Scientist: The target is a Lon N-terminal domain-containing protein from Colwelliaceae: MNIPVFPLPIYLLPGGITRLRIFEQRYLNMVKNARNTDGFVISLYRADKSEYVGRWGSWVEIIDFQLGQDNVLVIDVKCNELVLIDDFQRNDENLLLARKQSMQHWPETKHTDETRIFSEQLKRFFSANSDLNELYKQEFVDQPNWVCARWLELFPISIEDKNHFAEAQSVDDAIEFLTAVIIDEKRIEKYL

The starting design is a 64-residue minibinder: MSLLEELKKKAEEAKEKNDYLSMIQVANAGMDLEKEDRKEFKKKLRELFSDPIFQFIISAMRNF

The two are predicted to dock like this:
């Protein structure tokens, strides 16, 4: 089954939500055609390479539509799952299309002492940031995977790390990374 | 225009619009810069944004 692919410098893991401004006609038409459950795939690309298309992507659904003050279409999208993408082709409008296949991400995990600290700090971060509060109408701080994913989307990390943390077996590495940044540095309390 | 200058321009635009989602995205794109350019870009971000929360987020940018 062919699905539209939107290459963007945006990192979304399952449960992640972001806001997109849509300018180009091919993507305006994509949004019109994806009006129900089809959605599209965001393919993370490197900012220094305009033609990079990765082997995985964030399969998103559109959860809100609005017009910006400048009459630009604004959509909110939610990543429900990651997918593998291949068999790339372009249609008449130069819209990238691909075949998608199911991709596993992190298995369910239980909270540890560390991930409970991540949850507490994430709640404080969201409370201090109205943009994120408005975007995330529900917060799943009792789910370690959700919490870790939200932090990884916020921190500026390398493309190699972004690709690694999209892999199914990477959750322990993500916890180790977040421990080093959030707990061992003790920086978030200083800034909040 | 170099990637560094392009990202500096995008950071300035995000600051003018007070767009924190764009600020986070631009900081993440800065991780694609080579080491010396990344140092300069991190300094630029710290100068543009006084918000303590954003300062914390960009403090995780590795200089290497």
């Amino acid at each position: 089954m062919n699905i539209p692919v939107f290459p963007l410098p945006i990192y979304l893991l399952p449960g992640g939500i972001t806001r997109l401004r849509i300018f180009e006609q091919r993507y305006l038409n994509m949004v019109k055609n994806a009006r129900n459950t089809d959605g599209f795939v965001i393919s993370l690309y490197r900012a220094d390479k305009s033609e990079y298309v990765g082997r995985w992507g964030s399969w998103v659904e559109i959860i809100d539509f609005q017009l910006g003050q400048d009459n630009v279409l604004v959509i909110d999208v939610k990543c429900n799952e990651l997918v593998l993408i291949d068999d790339f082709q372009r249609n008449d409008e130069n819209l990238l299309l691909a075949r998608k296949q199911s991709m596993q991400h992190w298995p369910e995990t239980k909270h540890t002492d560390e991930t409970r600290i991540f949850s507490e700090q994430l709640k404080r971060f969201f409370s201090a940031n109205s943009d994120l509060n408005e975007l995330y109408k529900q917060e799943f701080v009792d789910q370690p995977n959700w919490v870790c994913a939200r932090w990884l989307e916020l921190f500026p990390i390398s493309i190699e790390d972004k690709n690694h943390f999209a892999e199914a077996q990477s959750v322990d590495d993500a916890i180790e990374f977040l421990t080093a940044v959030i707990i061992d540095e003790k920086r978030i309390e200083k800034y909040l | 225009m170099s990637l560094l200058e392009e990202l500096k321009k995008k950071a300035e635009e995000a600051k003018e619009k007070n767009d924190y989602l764009s600020m986070i995205q631009v900081a993440n794109a800065g991780m694609d810069l080579e080491k010396e350019d990344r140092k300069e870009f991190k300094k630029k971000l710290r100068e543009l944004f006084s918000d303590p929360i954003f300062q914390f987020i960009i403090s995780a940018m590795r200089n290497f």

How does it sit on the target?

Colleague: Mainly through two helices. On binder helix 2, Gln25, Asn28 and Asp32 hydrogen-bond to the target. On helix 4, Phe56, Ile57 and Ala60 gather around target Phe155 in a hydrophobic patch. All structures and binding effects here are computed, not measured, and may be mistaken. Each candidate is built on the best design so far, the template.

Scientist: Binder Ile24 rests against target Leu154, and binder Pro52 against target Tyr191. Does I24M+P52W improve predicted binding?

Colleague: No, it is a large regression. No reliable bound arrangement emerges, so contacts cannot tell us which mutation is responsible.

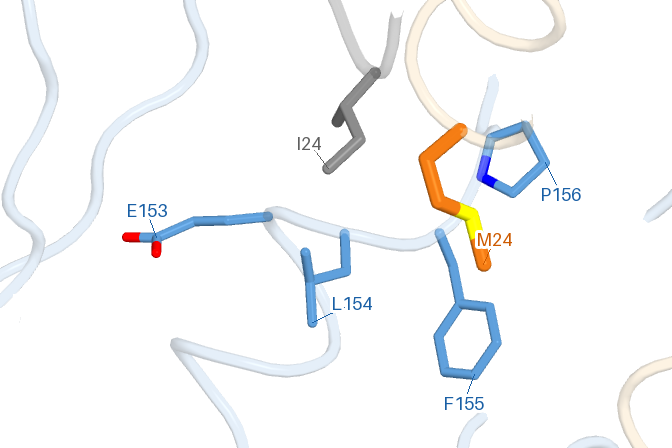
I24M near target Glu153, Leu154, Phe155 and Pro156, with the old side chain gray, the new one orange and target residues blue. The close-ups each come from a single predicted structure, whose polar contacts are dashed; the text counts only contacts that most of the models share.

Scientist: Binder Ile57 touches target Phe125, Leu154 and Phe155. Would you expect I57L to loosen the hold?

Colleague: No, the predicted hold is about the same. Leucine meets the same partners, probably because it matches isoleucine in size and hydrophobicity. The template keeps Ile57.

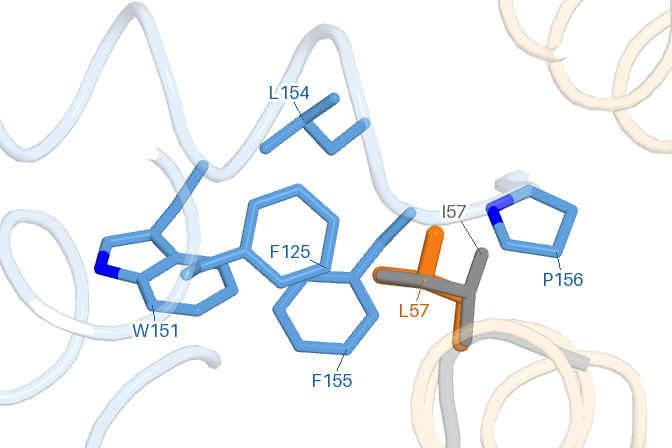
I57L beside target Phe125, Leu154 and Phe155.

Scientist: Neither Val26, on binder helix 2, nor Lys44, on helix 3, consistently touches the target. Verdict on V26I+K44Y?

Colleague: Neutral, by prediction. The replacements also stay out of the interface, which likely explains it. Neither is kept.

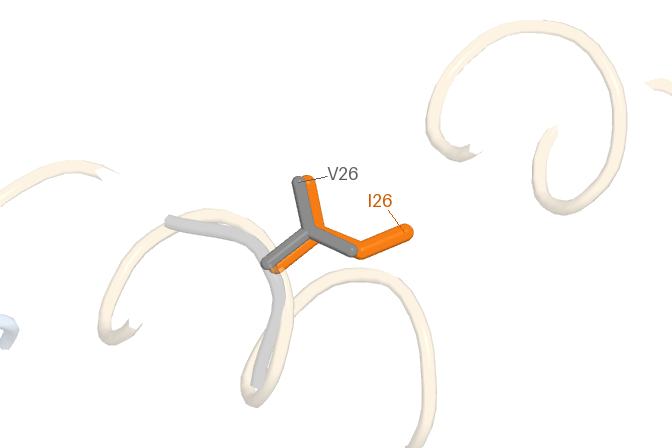
V26I, with no target residue near enough to draw.

Scientist: Ile58, on binder helix 4, only grazes target Pro156. Does I58K improve modelled binding?

Colleague: No, it falls sharply, and the binder has no dependable placement. Lysine may put a charge where the binder needs hydrophobic packing of its own, but that is a guess.

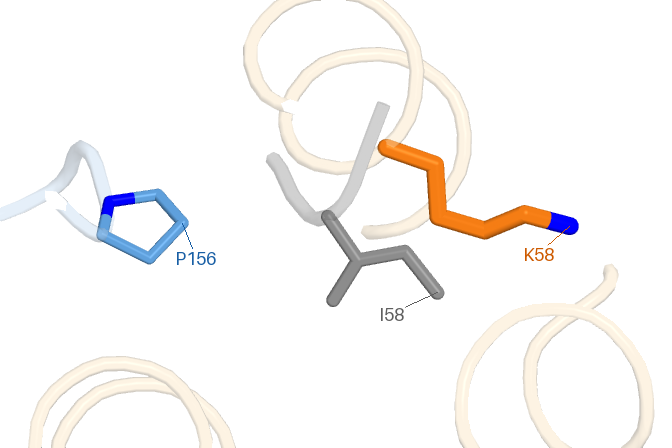
I58K beside target Pro156.

Scientist: Tyr20, on binder helix 2, brushes target Asn129 and Asp131. Would you expect Y20D to weaken the grip?

Colleague: No, the computed grip hardly changes. Aspartate settles against both, its backbone hydrogen-bonds to Asp131, and binder Leu21 reaches target Leu132. Repulsion between the neighboring aspartates may cancel those gains. Tyr20 stays.

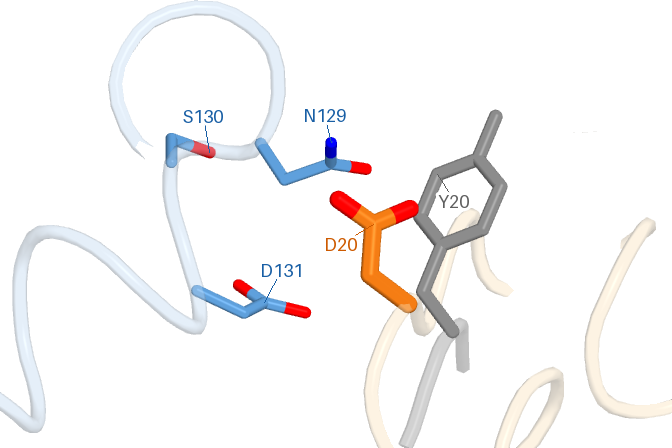
Y20D near target Asn129, Ser130 and Asp131.

Scientist: Binder Phe56 nestles among target Trp151, Phe155, Ile188 and Tyr191. Verdict on F56V?

Colleague: Detrimental, as predicted binding drops. Valine reaches only Phe155 and is probably too small to span the patch. Binder Leu3 also loses its contacts, and binder Asn28 its hydrogen bond to the target's Phe155 backbone.

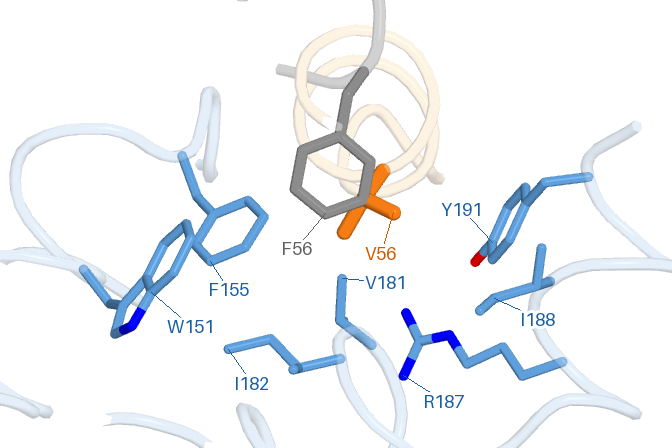
F56V among target Trp151, Phe155, Ile188 and Tyr191.

Scientist: Leu3, on binder helix 1, lies against target Ala47 and Asp48. Is L3K a predicted improvement?

Colleague: No, a regression, so the starting design remains the template. Lysine touches Asp48 without forming a salt bridge, and Ala47 loses both this packing partner and its backbone hydrogen bond with binder Asp32. Opposite charges apparently do not make up for that.

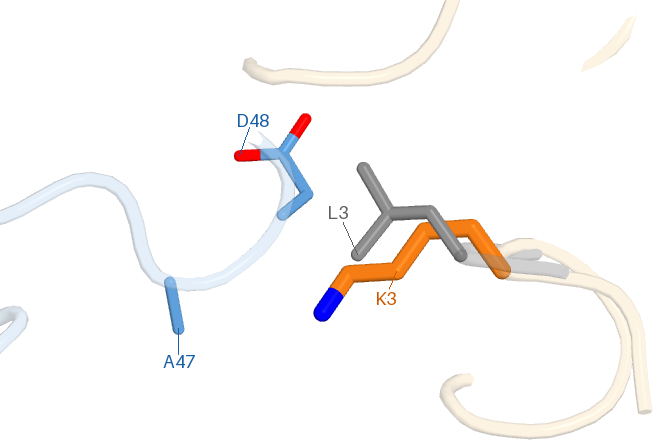
L3K beside target Ala47 and Asp48.

Scientist: Binder Ala60 touches target Phe155 and Val181. Would you expect A60V to loosen the hold?

Colleague: No, it is predicted to tighten it, and this becomes the template. Valine keeps both partners and adds target Pro156, while binder Phe56 gains target Val181. The extra methyl groups plausibly fill hydrophobic space that alanine leaves empty.

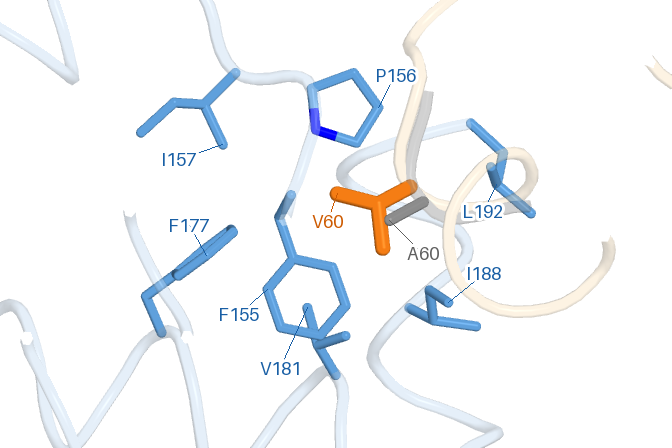
A60V among target Phe155, Pro156 and Val181.

Scientist: Binder Lys44 has no lasting contact, while Ile53, on helix 4, leans on target Phe125. Verdict on K44F+I53S?

Colleague: Beneficial in the prediction, and both join the template. Phe44 stays off the target, Ser53 still meets Phe125, and binder Phe56 loses target Val181. These contacts do not explain the gain, and neither mutation can be credited alone.

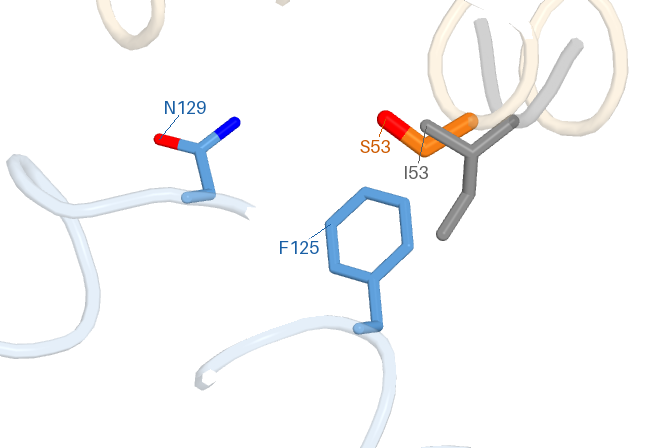
I53S near target Phe125 and Asn129.

Scientist: Binder Leu3 still touches target Ala47 and Asp48, and binder Phe56 now meets target Trp151, Phe155 and Ile182. Does L3F+F56E improve computed binding?

Colleague: No, it is a large regression. Phe3 touches only Asp48, and Glu56 just skims Phe155. Binder Ile57 gains target Pro156, but binder Gln25, Asn28 and Asp32 each lose a hydrogen bond. Burying a carboxylate in a hydrophobic patch is costly, making F56E a suspect, though this pair cannot establish that.

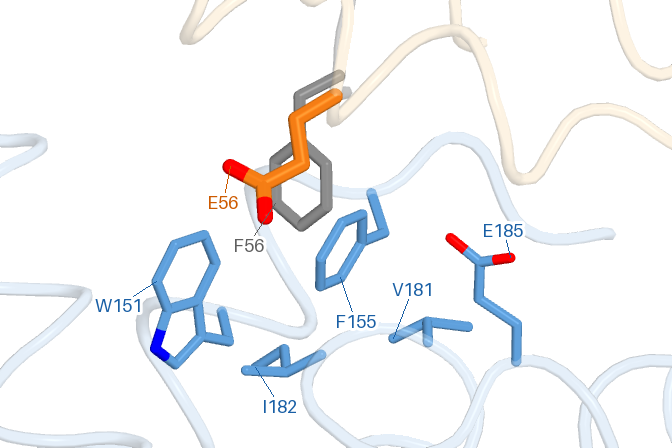
F56E near target Trp151, Phe155 and Ile182.

Scientist: On helix 2, binder Leu21 lightly contacts target Arg19, Asp131, Leu132 and Leu135. Binder Asp32 lies against target Arg46 and hydrogen-bonds with it and the Ala47 backbone. Would you expect L21I+D32N to weaken the grip?

Colleague: No, the modelled grip tightens, and both enter the template. Ile21 sits more firmly against Arg19, Asp131 and Leu135. Asn32 stays against Arg46 but now hydrogen-bonds to the target's Tyr45 backbone.

Elsewhere, binder Lys17 forms a salt bridge with target Asp70, Ile24 reaches target Leu132, and Gln25 bonds to the target's Arg19 backbone. Binder Leu3 loses target Asp48, and Asn28 its bond to the target's Phe155 backbone. Closer packing may help, as may an amide that can donate a hydrogen bond where aspartate cannot, but their effects are not separated.

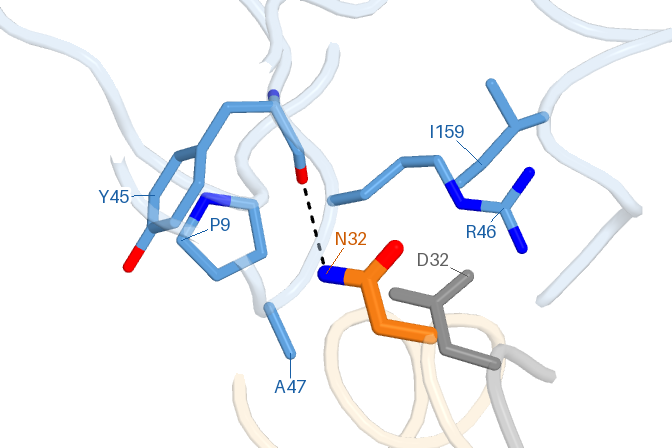
D32N beside target Tyr45, Arg46 and Ala47.

Scientist: Asn18, in a binder loop, grazes target Asp131, and binder Phe56 retains target Trp151, Phe155 and Ile182. Verdict on N18D+F56L?

Colleague: Neutral, as computed, so neither is kept. Asp18 remains marginal, while Leu56 shifts to target Phe125, Arg187, Ile188 and Tyr191. Binder Gln55, Ile57 and Ser59 gain contacts, but Val60 loses target Val181. Helix 4 seems to trade one comparable fit for another.

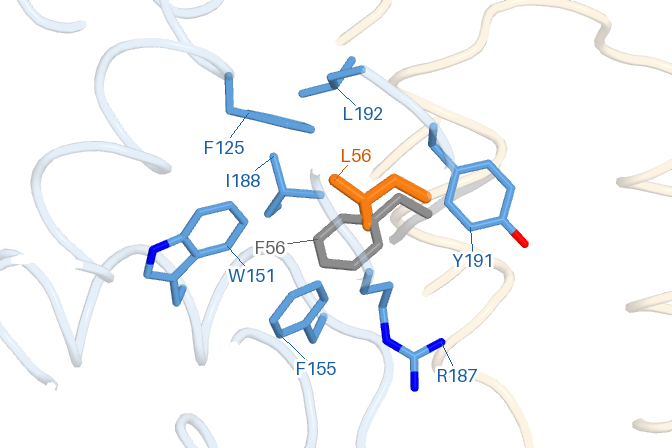
F56L among target Phe125, Phe155, Arg187, Ile188 and Tyr191.

Scientist: Binder Leu3 now has no consistent target partner. Does L3F alone improve predicted binding?

Colleague: No, it is neither better nor worse, and Leu3 stays. Phenylalanine reaches target Ala47, apparently to little benefit. This strengthens the suspicion against F56E in the earlier pair, although the template has since changed.

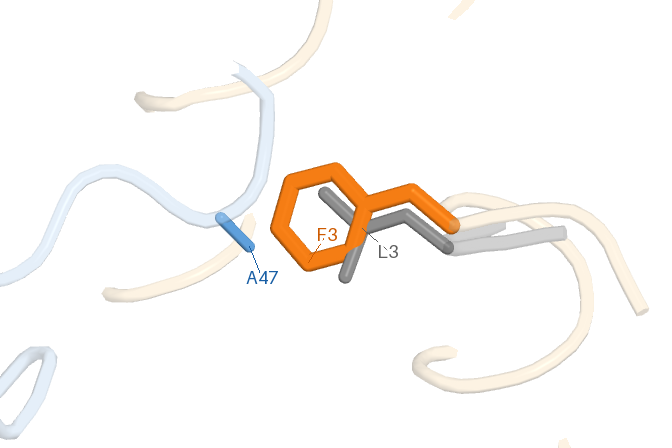
L3F beside target Ala47.

Scientist: Binder Leu3 is still off the interface, and Ala29, on helix 2, rests on target Pro9. Would you expect L3A+A29G to loosen the hold?

Colleague: Yes, the predicted hold loosens greatly, leaving no trustworthy complex. Glycine removes the methyl group facing Pro9 and tends to destabilize helices, while shortening Leu3 might weaken the binder's fold. Either could contribute.

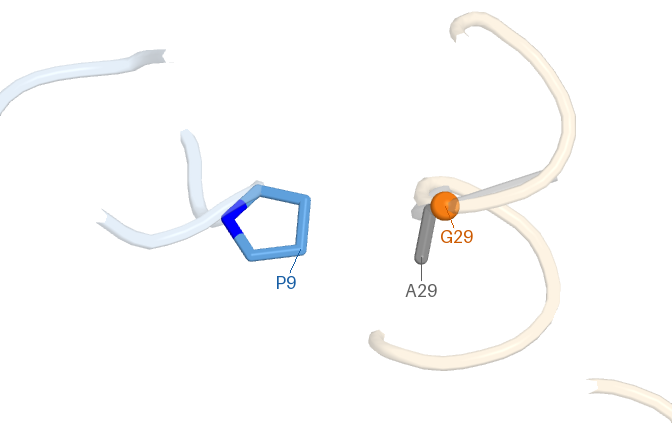
A29G near target Pro9, with the variant overlaid on the template's pose.

Scientist: Met31, on binder helix 2, lies across target Pro156 and Ile157, while binder Leu3 has no regular partner. Verdict on L3I+M31L?

Colleague: Strongly detrimental in the prediction, with no reliable arrangement to inspect. Branched leucine might fit that target loop less well than flexible methionine, or isoleucine might disturb helix 1. The cause is unresolved, and neither is kept.

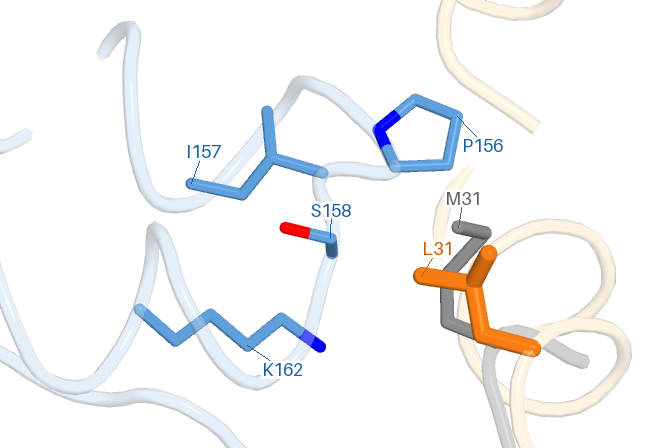
M31L near target Pro156, Ile157, Ser158 and Lys162.

Scientist: Which design comes out best overall?

Colleague: The one carrying L21I+D32N+K44F+I53S+A60V. It is predicted to bind far better than the start, with a confidently modelled interface. Its sequence is: MSLLEELKKKAEEAKEKNDYISMIQVANAGMNLEKEDRKEFKKFLRELFSDPSFQFIISVMRNF

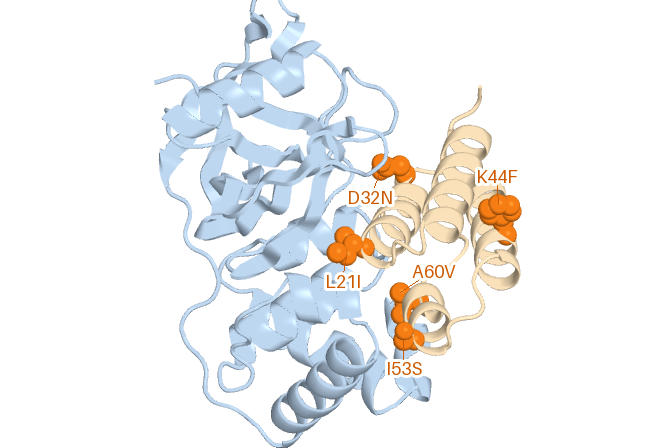
The final complex, with the target pale blue, the binder pale orange and side chains that differ from the start as orange spheres.

Scientist: So what does this target want from a binder?

Colleague: The predictions favor hydrophobic coverage around target Phe155 and Pro156. Binder position 56 suits a large nonpolar residue: phenylalanine, or leucine as seen alongside N18D. Position 57 accepts isoleucine or leucine, and valine beats alanine at 60, the only gain traced to a single mutation.

Along helix 2, they favor neutral amides at 25, 28 and 32, hydrogen-bonding to the target's backbone and its Thr18 and Lys162. Binder Tyr20, Ile21, Ile24, Ala29 and Met31 supply the surrounding packing, and Lys17 pairs with target Asp70. Binder Ile21 and Asn32 are supported only as a pair, as are Phe44 and Ser53.

The predictions disfavor a small side chain at binder position 56, probably an acidic one too, and lysine at 3 or 58. They also urge caution at 24, 29 and 31, where even modest substitutions, each paired with another mutation, accompany large predicted losses.